The target was a type II toxin-antitoxin system RelE family toxin from an unclassified Frankia.

Target sequence, possibly a single domain of the protein: MKYTFRWRERAVRQLRAIPQPTALALLRALSLLGDDPRRPGSQVKKLAGHEDRYRLRVGDHRLLYEMDDGVLVVLAVGVGHRREVYCGM

Starting minibinder sequence: DESAKKQFKKAIKEFKKLAEENKKNPNILRSVEPSAKLFFLIYGDDEGLKKEFEKALKEIKKLIEKAQ

This is the structural model for those sequences.
């Protein structure tokens, strides 16, 4: 099943606010999930309290994404430092 | 400045390498292209590197075509 990767506008703004090397590492790691965006592992965890939301961990930063199998989309919904990214969840 | 240009060139090389390493996996390749485009949209305001970025995207697109 082929997923399209899309970005919520807020998540793009958050990505702009982090250091370039960290943004590169997050985007590179996200790209590698193209084969299995739900894969269990040390970098990916499913978040409690949401039906299909996950976090991708790189260093002290997280990328939050949601899966929508109805339209085959992986939607990036948040980017930030681990201490801040979960605020407003 | 010279450091920012070096970092951006490194990023271009990293996306090209990621695509080449996964050239037999179309699902990964299809996720590399939008990620590279977004990175360059955010950080690619250097006119001197725009042509290098466009060339890298063209190479990635060719790999996607071959994998399909």
């Amino acid at each position: 099943m082929k997923y399209t990767f899309r970005w919520r506008e807020r998540a793009v703004r958050q990505l702009r606010a982090i250091p370039q090397p960290t943004a590169l590492a997050l985007l590179r790691a996200l790209s590698l999930l193209g084969d299995d965006p739900r894969r269990p592992g040390s970098q990916v965890k499913k978040l409690a309290g949401h039906e299909d939301r996950y976090r991708l961990r790189v260093g002290d930063h997280r990328l939050l994404y949601e899966m929508d199998d109805g339209v085959l989309v992986v939607l990036a919904v948040g980017v930030g430092h681990r201490r801040e990214v979960y605020c407003g969840m | 400045d010279e450091s920012a240009k070096k970092q951006f060139k490194k990023a271009i090389k990293e996306f090209k390498k990621l695509a080449e390493e996964n050239k037999k996996n179309p699902n990964i390749l299809r996720s590399v292209e939008p990620s590279a485009k977004l990175f360059f949209l955010i950080y690619g305001d250097d006119e001197g590197l725009k042509k290098e970025f466009e060339k890298a995207l063209k190479e990635i697109k060719k790999l996607i075509e071959k994998a399909q």

All structures and outcomes here were computed by a prediction model rather than measured, so real binding may differ.

The first candidate, Leu18Phe + Ser35Asn, was less likely to bind than the starting design, by the model. On the binder's first helix, Leu18 had rested against the target's Arg28 and Leu32, whereas phenylalanine met the target's Ser31 and Leu32. On the second helix, asparagine preserved the serine's packing with target Leu27 and its hydrogen bond to target Ser31. Both swaps added bulk, which may have fitted poorly, but their effects could not be separated.

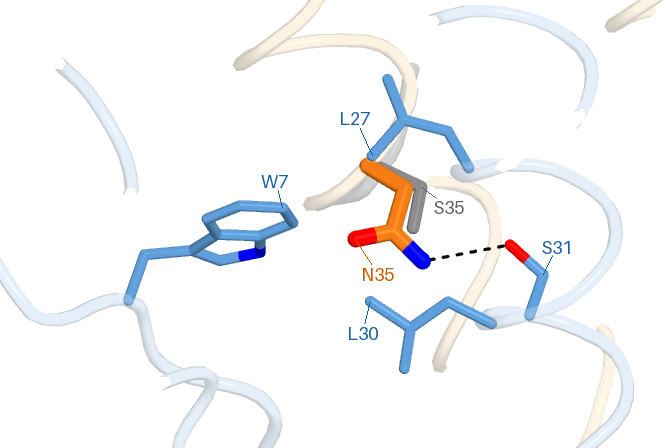
Binder swap Ser35Asn, with the old side chain in gray, the new one in orange, and target residues Trp7, Leu27, Leu30 and Ser31 in blue. Here and below, any dashes link polar atoms that lie close in one sampled model; the text goes by what most predictions agree on, which may be fewer bonds.

With Leu18His + Phe39Trp, the modelled interaction got much weaker than in the starting design. Histidine formed hydrogen bonds to the target's Ser31 and Arg28 backbone, while tryptophan, on the second helix, kept target Leu24 and Leu27 but lost Gln20. Elsewhere, the binder's Ser35 stopped bonding to target Ser31. New hydrogen bonds do not guarantee a gain, since polar groups must give up water to form them.

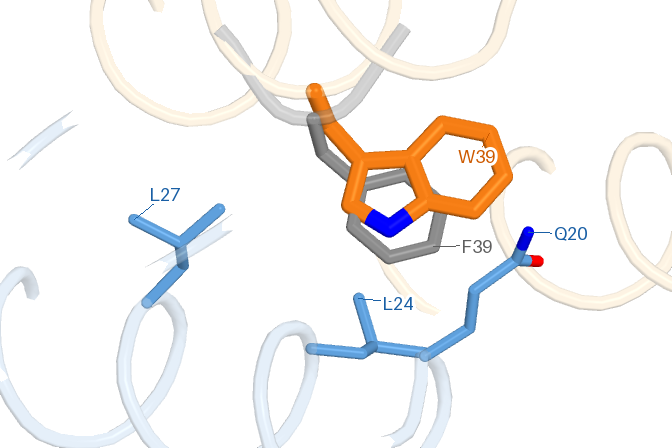
Binder swap Phe39Trp beside the target's Gln20, Leu24 and Leu27.

Ser31Ala made the binder more likely to bind, by the model. This second-helix serine had sat against the target's Phe5 and the target's own Ser31. Alanine retained that packing and a backbone hydrogen bond, giving up the bond made by the hydroxyl. The binder's Gln7 also gained a backbone hydrogen bond with target Gln20, and binder Phe15 reached target Leu27. A small, nonpolar, helix-favoring residue probably seated better here. This candidate became the best design so far.

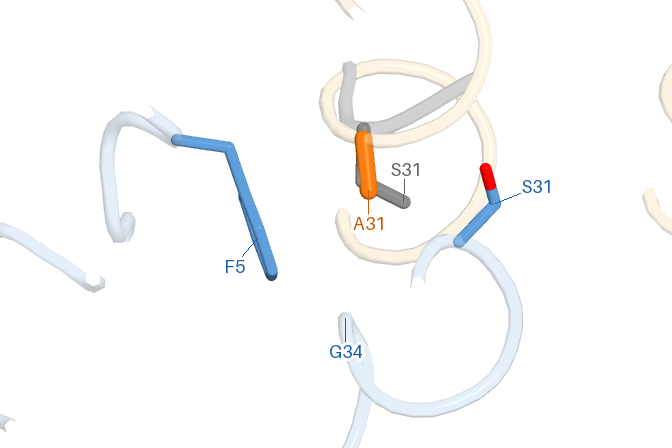
Binder swap Ser31Ala with target Phe5, Ser31 and Gly34.

Ala31Val, at the same position, weakened the modelled interaction sharply. Valine kept the alanine's partners and even added target Leu30, so the contacts alone did not explain the drop. Its branch close to the backbone may have crowded the site or suited the helix poorly. Alanine stayed.

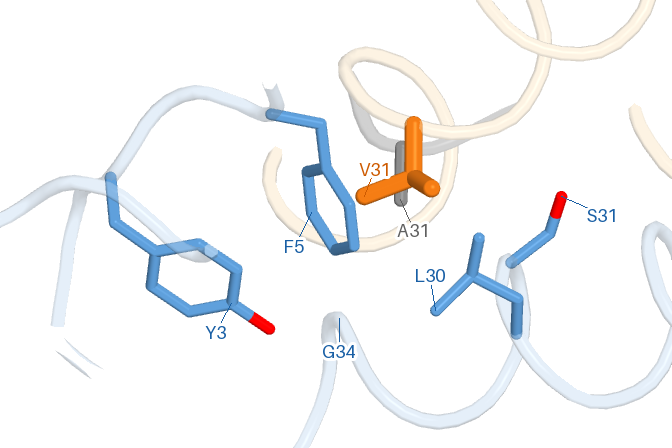
Binder swap Ala31Val among target Tyr3, Phe5, Leu30, Ser31 and Gly34.

The Asn22Tyr candidate was about as likely to bind as the best design so far, by the model. Late in the binder's first helix, asparagine had only grazed target Leu32, and tyrosine settled against it. Covering more of that leucine brought no evident benefit, and the swap was not kept.

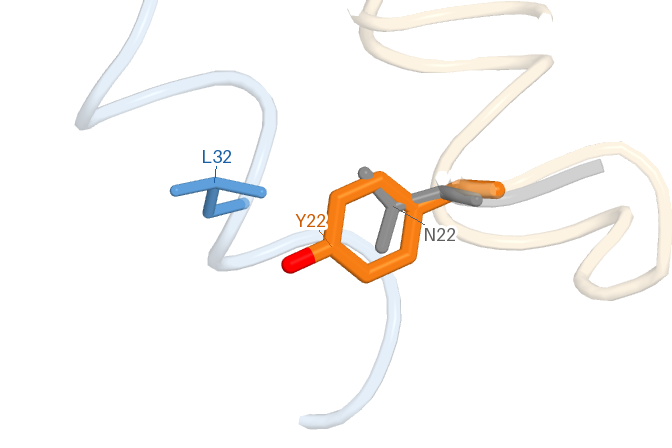
Binder swap Asn22Tyr next to target Leu32.

After Ile28Lys, the modelled interaction was far weaker. Near the start of the second helix, isoleucine had contacted the target's Leu32 and Asp35. Lysine held only Leu32 and formed no salt bridge with the aspartate, despite their opposite charges. The hydrogen bond from binder Asn25 to target Asp35 disappeared, as did the contacts gained with Ala31. A flexible, charged chain was apparently a poor substitute for compact hydrophobic packing.

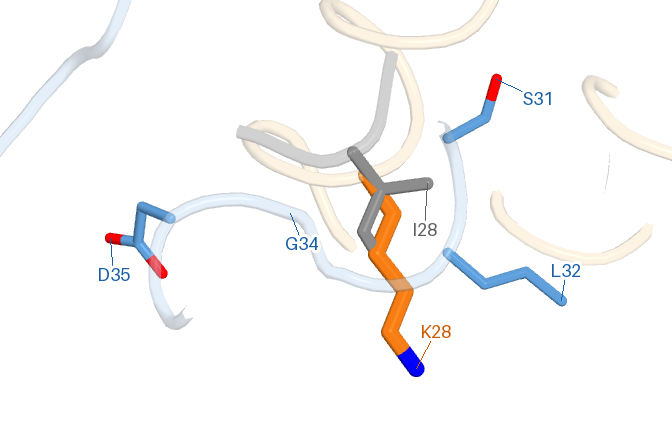
Binder swap Ile28Lys with target Ser31, Leu32, Gly34 and Asp35.

Phe8His + Glu65Lys left the modelled interaction essentially unchanged. Either ring at position 8, on the first helix, merely brushed target Gln20, and position 65, on the third helix, had no lasting contact before or after. Binder Gln7 lost its backbone hydrogen bond with target Gln20 at no apparent cost. Neither swap was carried forward.

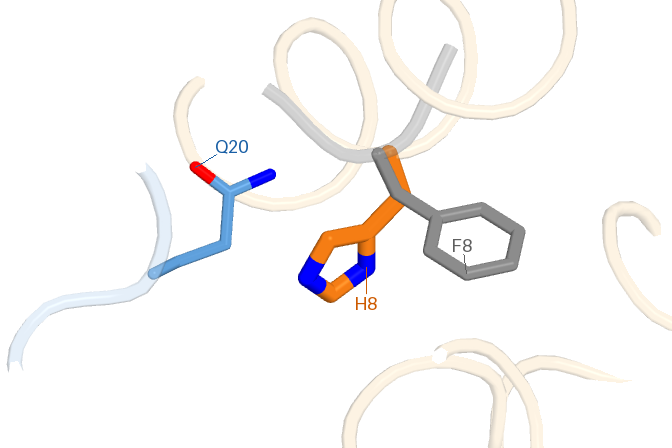
Binder swap Phe8His near target Gln20.

By the model, Ala11Lys + Asn22Asp was much less likely to bind. The first helix's Ala11 had nestled against target Leu24, and binder Asn22 had skimmed target Leu32. The altered binder could not be placed reliably, leaving no new contacts to interpret. Forcing a long, charged lysine against a leucine was a plausible cause, although the aspartate could also have contributed.

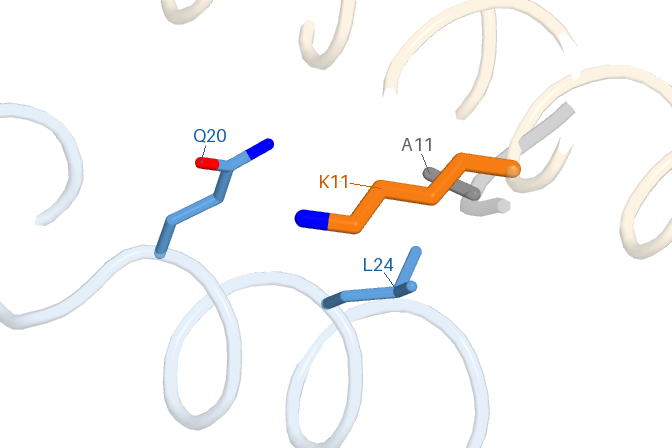
Binder swap Ala11Lys with target Gln20 and Leu24.

Pro34His + Tyr43Phe strengthened the modelled interaction. Both positions lay on the second helix. Proline had hardly reached target Phe5, whereas histidine lay against both Phe5 and Trp7. Phenylalanine gave up the tyrosine's hydrogen bond to the backbone of target Ile18 but stayed on target Gln20 and Ala23. Binder Ser35 gained a hydrogen bond to the backbone of target Leu27, and binder Ile42 reached target Val12, though binder Phe15 lost target Leu27. Better ring packing or relief from a proline within a helix could have helped, but neither swap was tested alone. Both joined Ala31 in the best design so far.

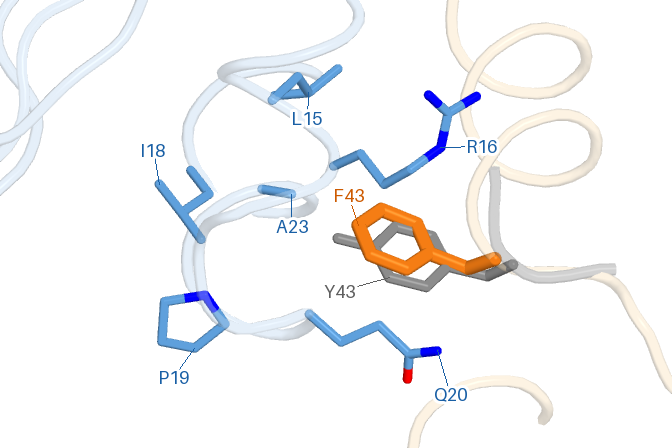
Binder swap Tyr43Phe among target Leu15, Arg16, Ile18, Gln20 and Ala23.

Against this updated design, Gln7Asp made little difference to the modelled interaction. Early in the first helix, glutamine had leaned on target Pro21, while the shorter aspartate only skirted target Gln20 and Pro21. That packing seemed dispensable, but with nothing gained, glutamine remained.

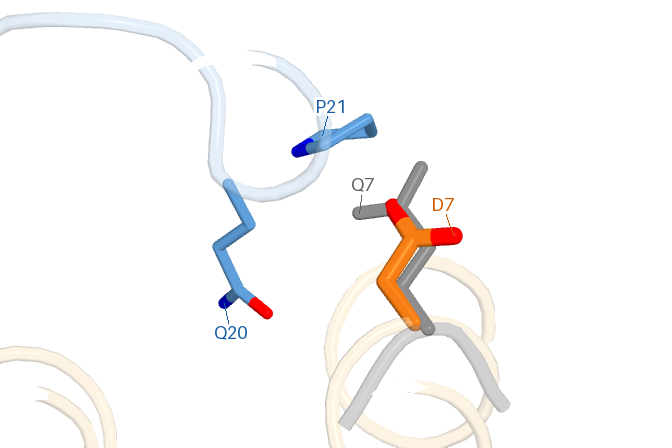
Binder swap Gln7Asp beside target Gln20 and Pro21.

Gln7Asp + Phe39Tyr was roughly as likely to bind as the best design so far, by the model. Aspartate now contacted target Gln20 and Pro21. Tyrosine preserved the phenylalanine's packing with target Gln20, Leu24 and Leu27 and added a hydrogen bond to Gln20, while binder Ser35 lost its bond to the backbone of target Leu27. The site appeared to accept a hydroxyl without rewarding it, and the pair was set aside.

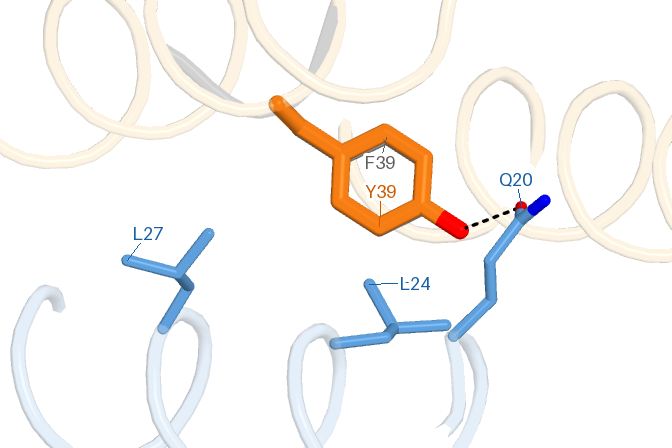
Binder swap Phe39Tyr with target Gln20, Leu24 and Leu27.

With Asn22His, the modelled interaction held about steady. Like tyrosine earlier, histidine turned a glancing touch on target Leu32 into fuller packing, and binder Glu14 lost its backbone hydrogen bond with target Arg28. A ring here again seemed to offer little, so asparagine stayed.

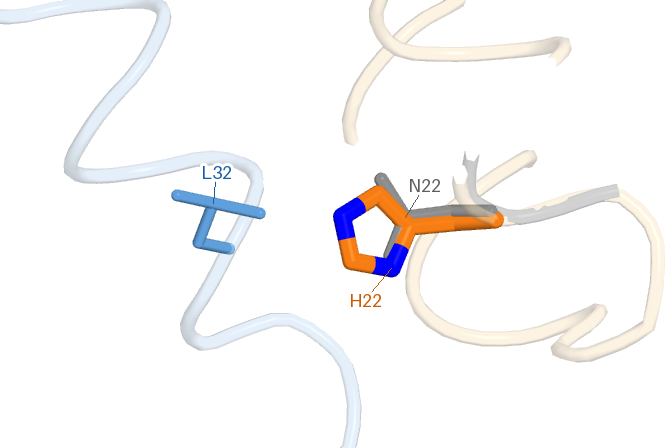
Binder swap Asn22His next to target Leu32.

Glu14Gln + Ala31Tyr made binding less likely, by the model. On the first helix, glutamine replaced the glutamate's salt bridge to target Arg28 with a hydrogen bond. Tyrosine kept the alanine's partners and spread onto target Thr4, Leu33 and Gly34, while binder Ser35 lost its bond to the backbone of target Leu27. Given the valine result, bulk at position 31 was a reasonable suspect, though the lost charge could not be excluded.

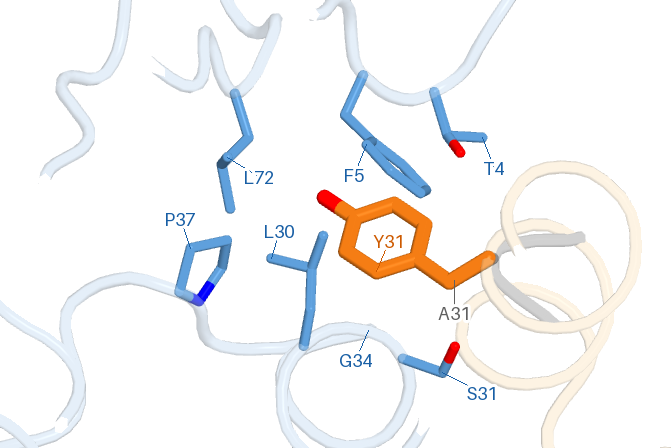
Binder swap Ala31Tyr among target Thr4, Phe5, Leu30, Ser31 and Gly34.

For Phe8His + Glu14Gln, the modelled interaction was about the same as in the best design so far. The salt bridge to target Arg28 again became a hydrogen bond, and histidine bonded to target Gln20, which binder Phe39 no longer touched. Unless histidine compensated, the salt bridge was not essential, which pointed further toward tyrosine as the previous candidate's problem. Neither swap was adopted.

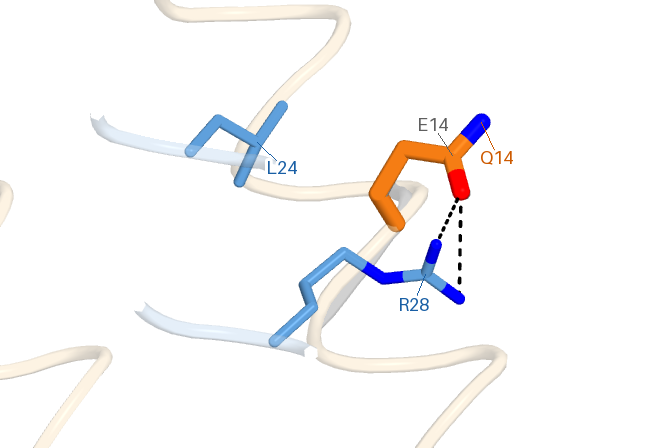
Binder swap Glu14Gln with target Leu24 and Arg28.

Phe8His + Glu33Leu was neither clearly more nor less likely to bind, by the model. Histidine again bonded to target Gln20 as binder Phe39 lost touch with it. Position 33, although on the second helix, made no stable contact as glutamate or leucine, so the added hydrophobic surface presumably had nothing to cover. The best design so far stood.

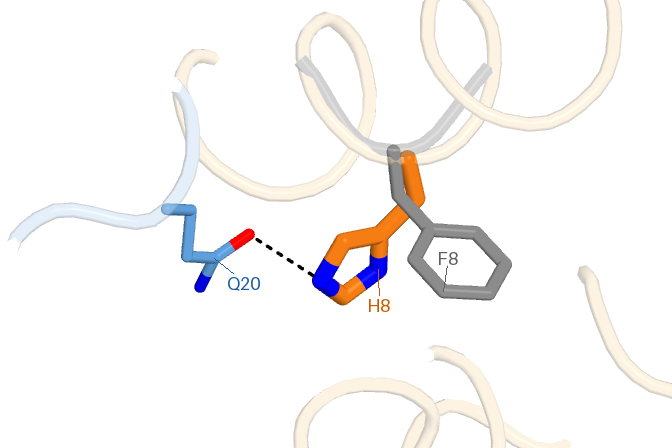
Binder swap Phe8His beside target Gln20.

The modelled interaction became much weaker with Val32Lys + Ile42Glu. On the second helix, valine had scarcely met target Ser31, but isoleucine had lain across target Val12, Leu15 and Arg16. No trustworthy bound arrangement emerged for this candidate. Placing a negative charge on a largely hydrophobic patch may have been costly even with arginine nearby, but the lysine's share remained unknown.

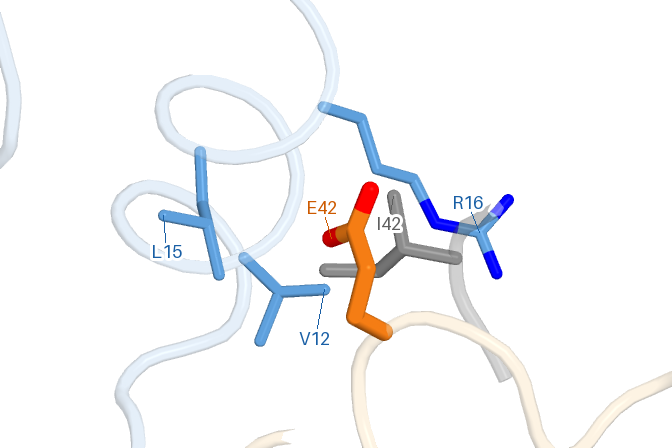
Binder swap Ile42Glu with target Val12, Leu15 and Arg16.

The Phe8Ser + Leu38Tyr candidate was less likely to bind, by the model. Serine gained a hydrogen bond to target Gln20. Midway along the second helix, leucine had fitted against target Trp7 and Leu15, and tyrosine kept Trp7 but traded Leu15 for Val12. The larger, more polar ring may have matched this hydrophobic surface less well, although removing the binder's ring at position 8 could also have mattered.

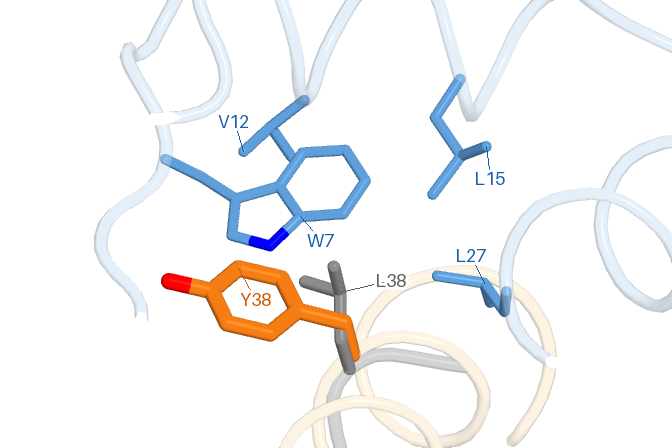
Binder swap Leu38Tyr among target Trp7, Val12, Leu15 and Leu27.

Asn25Leu weakened the modelled interaction. From the loop between the first two helices, asparagine had touched target Asp35 and hydrogen-bonded to it. Leucine, whose side chain cannot donate such a bond, found no steady partner. A new hydrogen bond between binder His34 and target Trp7 evidently did not compensate. As a lone swap, this supported a role for the loop's polar contact.

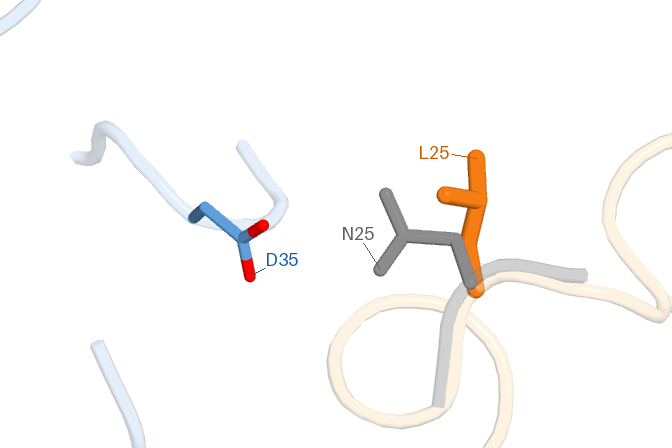
Binder swap Asn25Leu near target Asp35.

With Asn27Thr + Ile28Val, the binder was less likely to bind, by the model. At the start of the second helix, asparagine had hovered near target Met1, Lys2, Gly34 and Asp35, and threonine settled on Gly34. Valine, a carbon shorter than isoleucine, lost target Asp35 and only grazed target Ser31 and Leu32. Reduced packing at position 28 would fit the lysine result too, although the threonine's effect was not isolated.

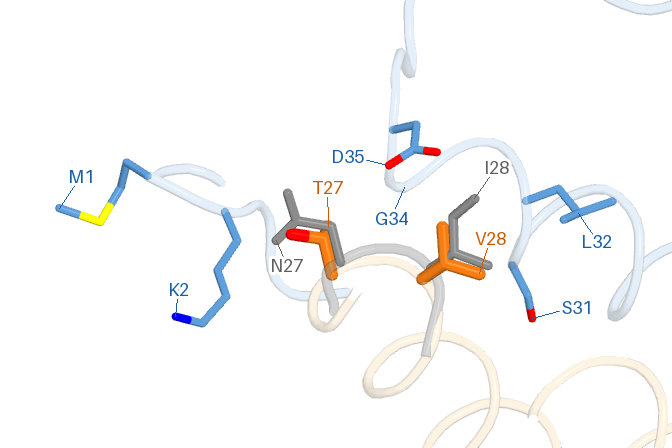
Binder swaps Asn27Thr + Ile28Val with target Met1, Lys2, Ser31, Leu32, Gly34 and Asp35.

The best design overall carried Ser31Ala + Pro34His + Tyr43Phe. By the model, it was far more likely to bind than the starting design, and its interface was predicted with confidence.

Final sequence: DESAKKQFKKAIKEFKKLAEENKKNPNILRAVEHSAKLFFLIFGDDEGLKKEFEKALKEIKKLIEKAQ

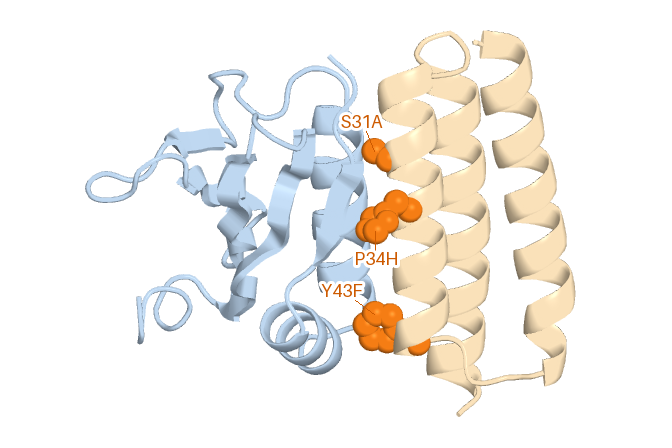
The whole final complex, with the target in pale blue, the binder in pale orange and the side chains changed from the start as orange spheres.

The predictions favored a binder whose second helix laid mostly nonpolar side chains along the target. Binder Ile28 covered target Leu32 and Asp35, and alanine was the best residue tried at position 31, against target Phe5 and Ser31. Binder Leu38 and Ile42 covered the patch around target Trp7, Val12 and Leu15, while position 39 accepted phenylalanine or tyrosine against target Leu24 and Leu27. Binder His34 and Phe43 were favored as a pair, the former beside the target's Phe5 and Trp7, the latter on its Gln20 and Ala23. The binder's first helix supported these with Ala11, Phe15 and Leu18. Among polar residues, binder Asn25 was worth keeping opposite target Asp35, and binder Ser35 supplied hydrogen bonding in the middle of the interface.

The predictions disfavored valine at binder position 31, lysine at 28 and leucine at 25. Less certainly, because the swaps came in pairs, they argued against charges at 11 and 42, rings at 18, 31 and 38, tryptophan at 39 and a shorter side chain at 28. No swap at 7, 8, 22, 33 or 65 brought a gain. In the model, this target rewarded well-fitting side chains along the second helix more than extra contacts around the edge.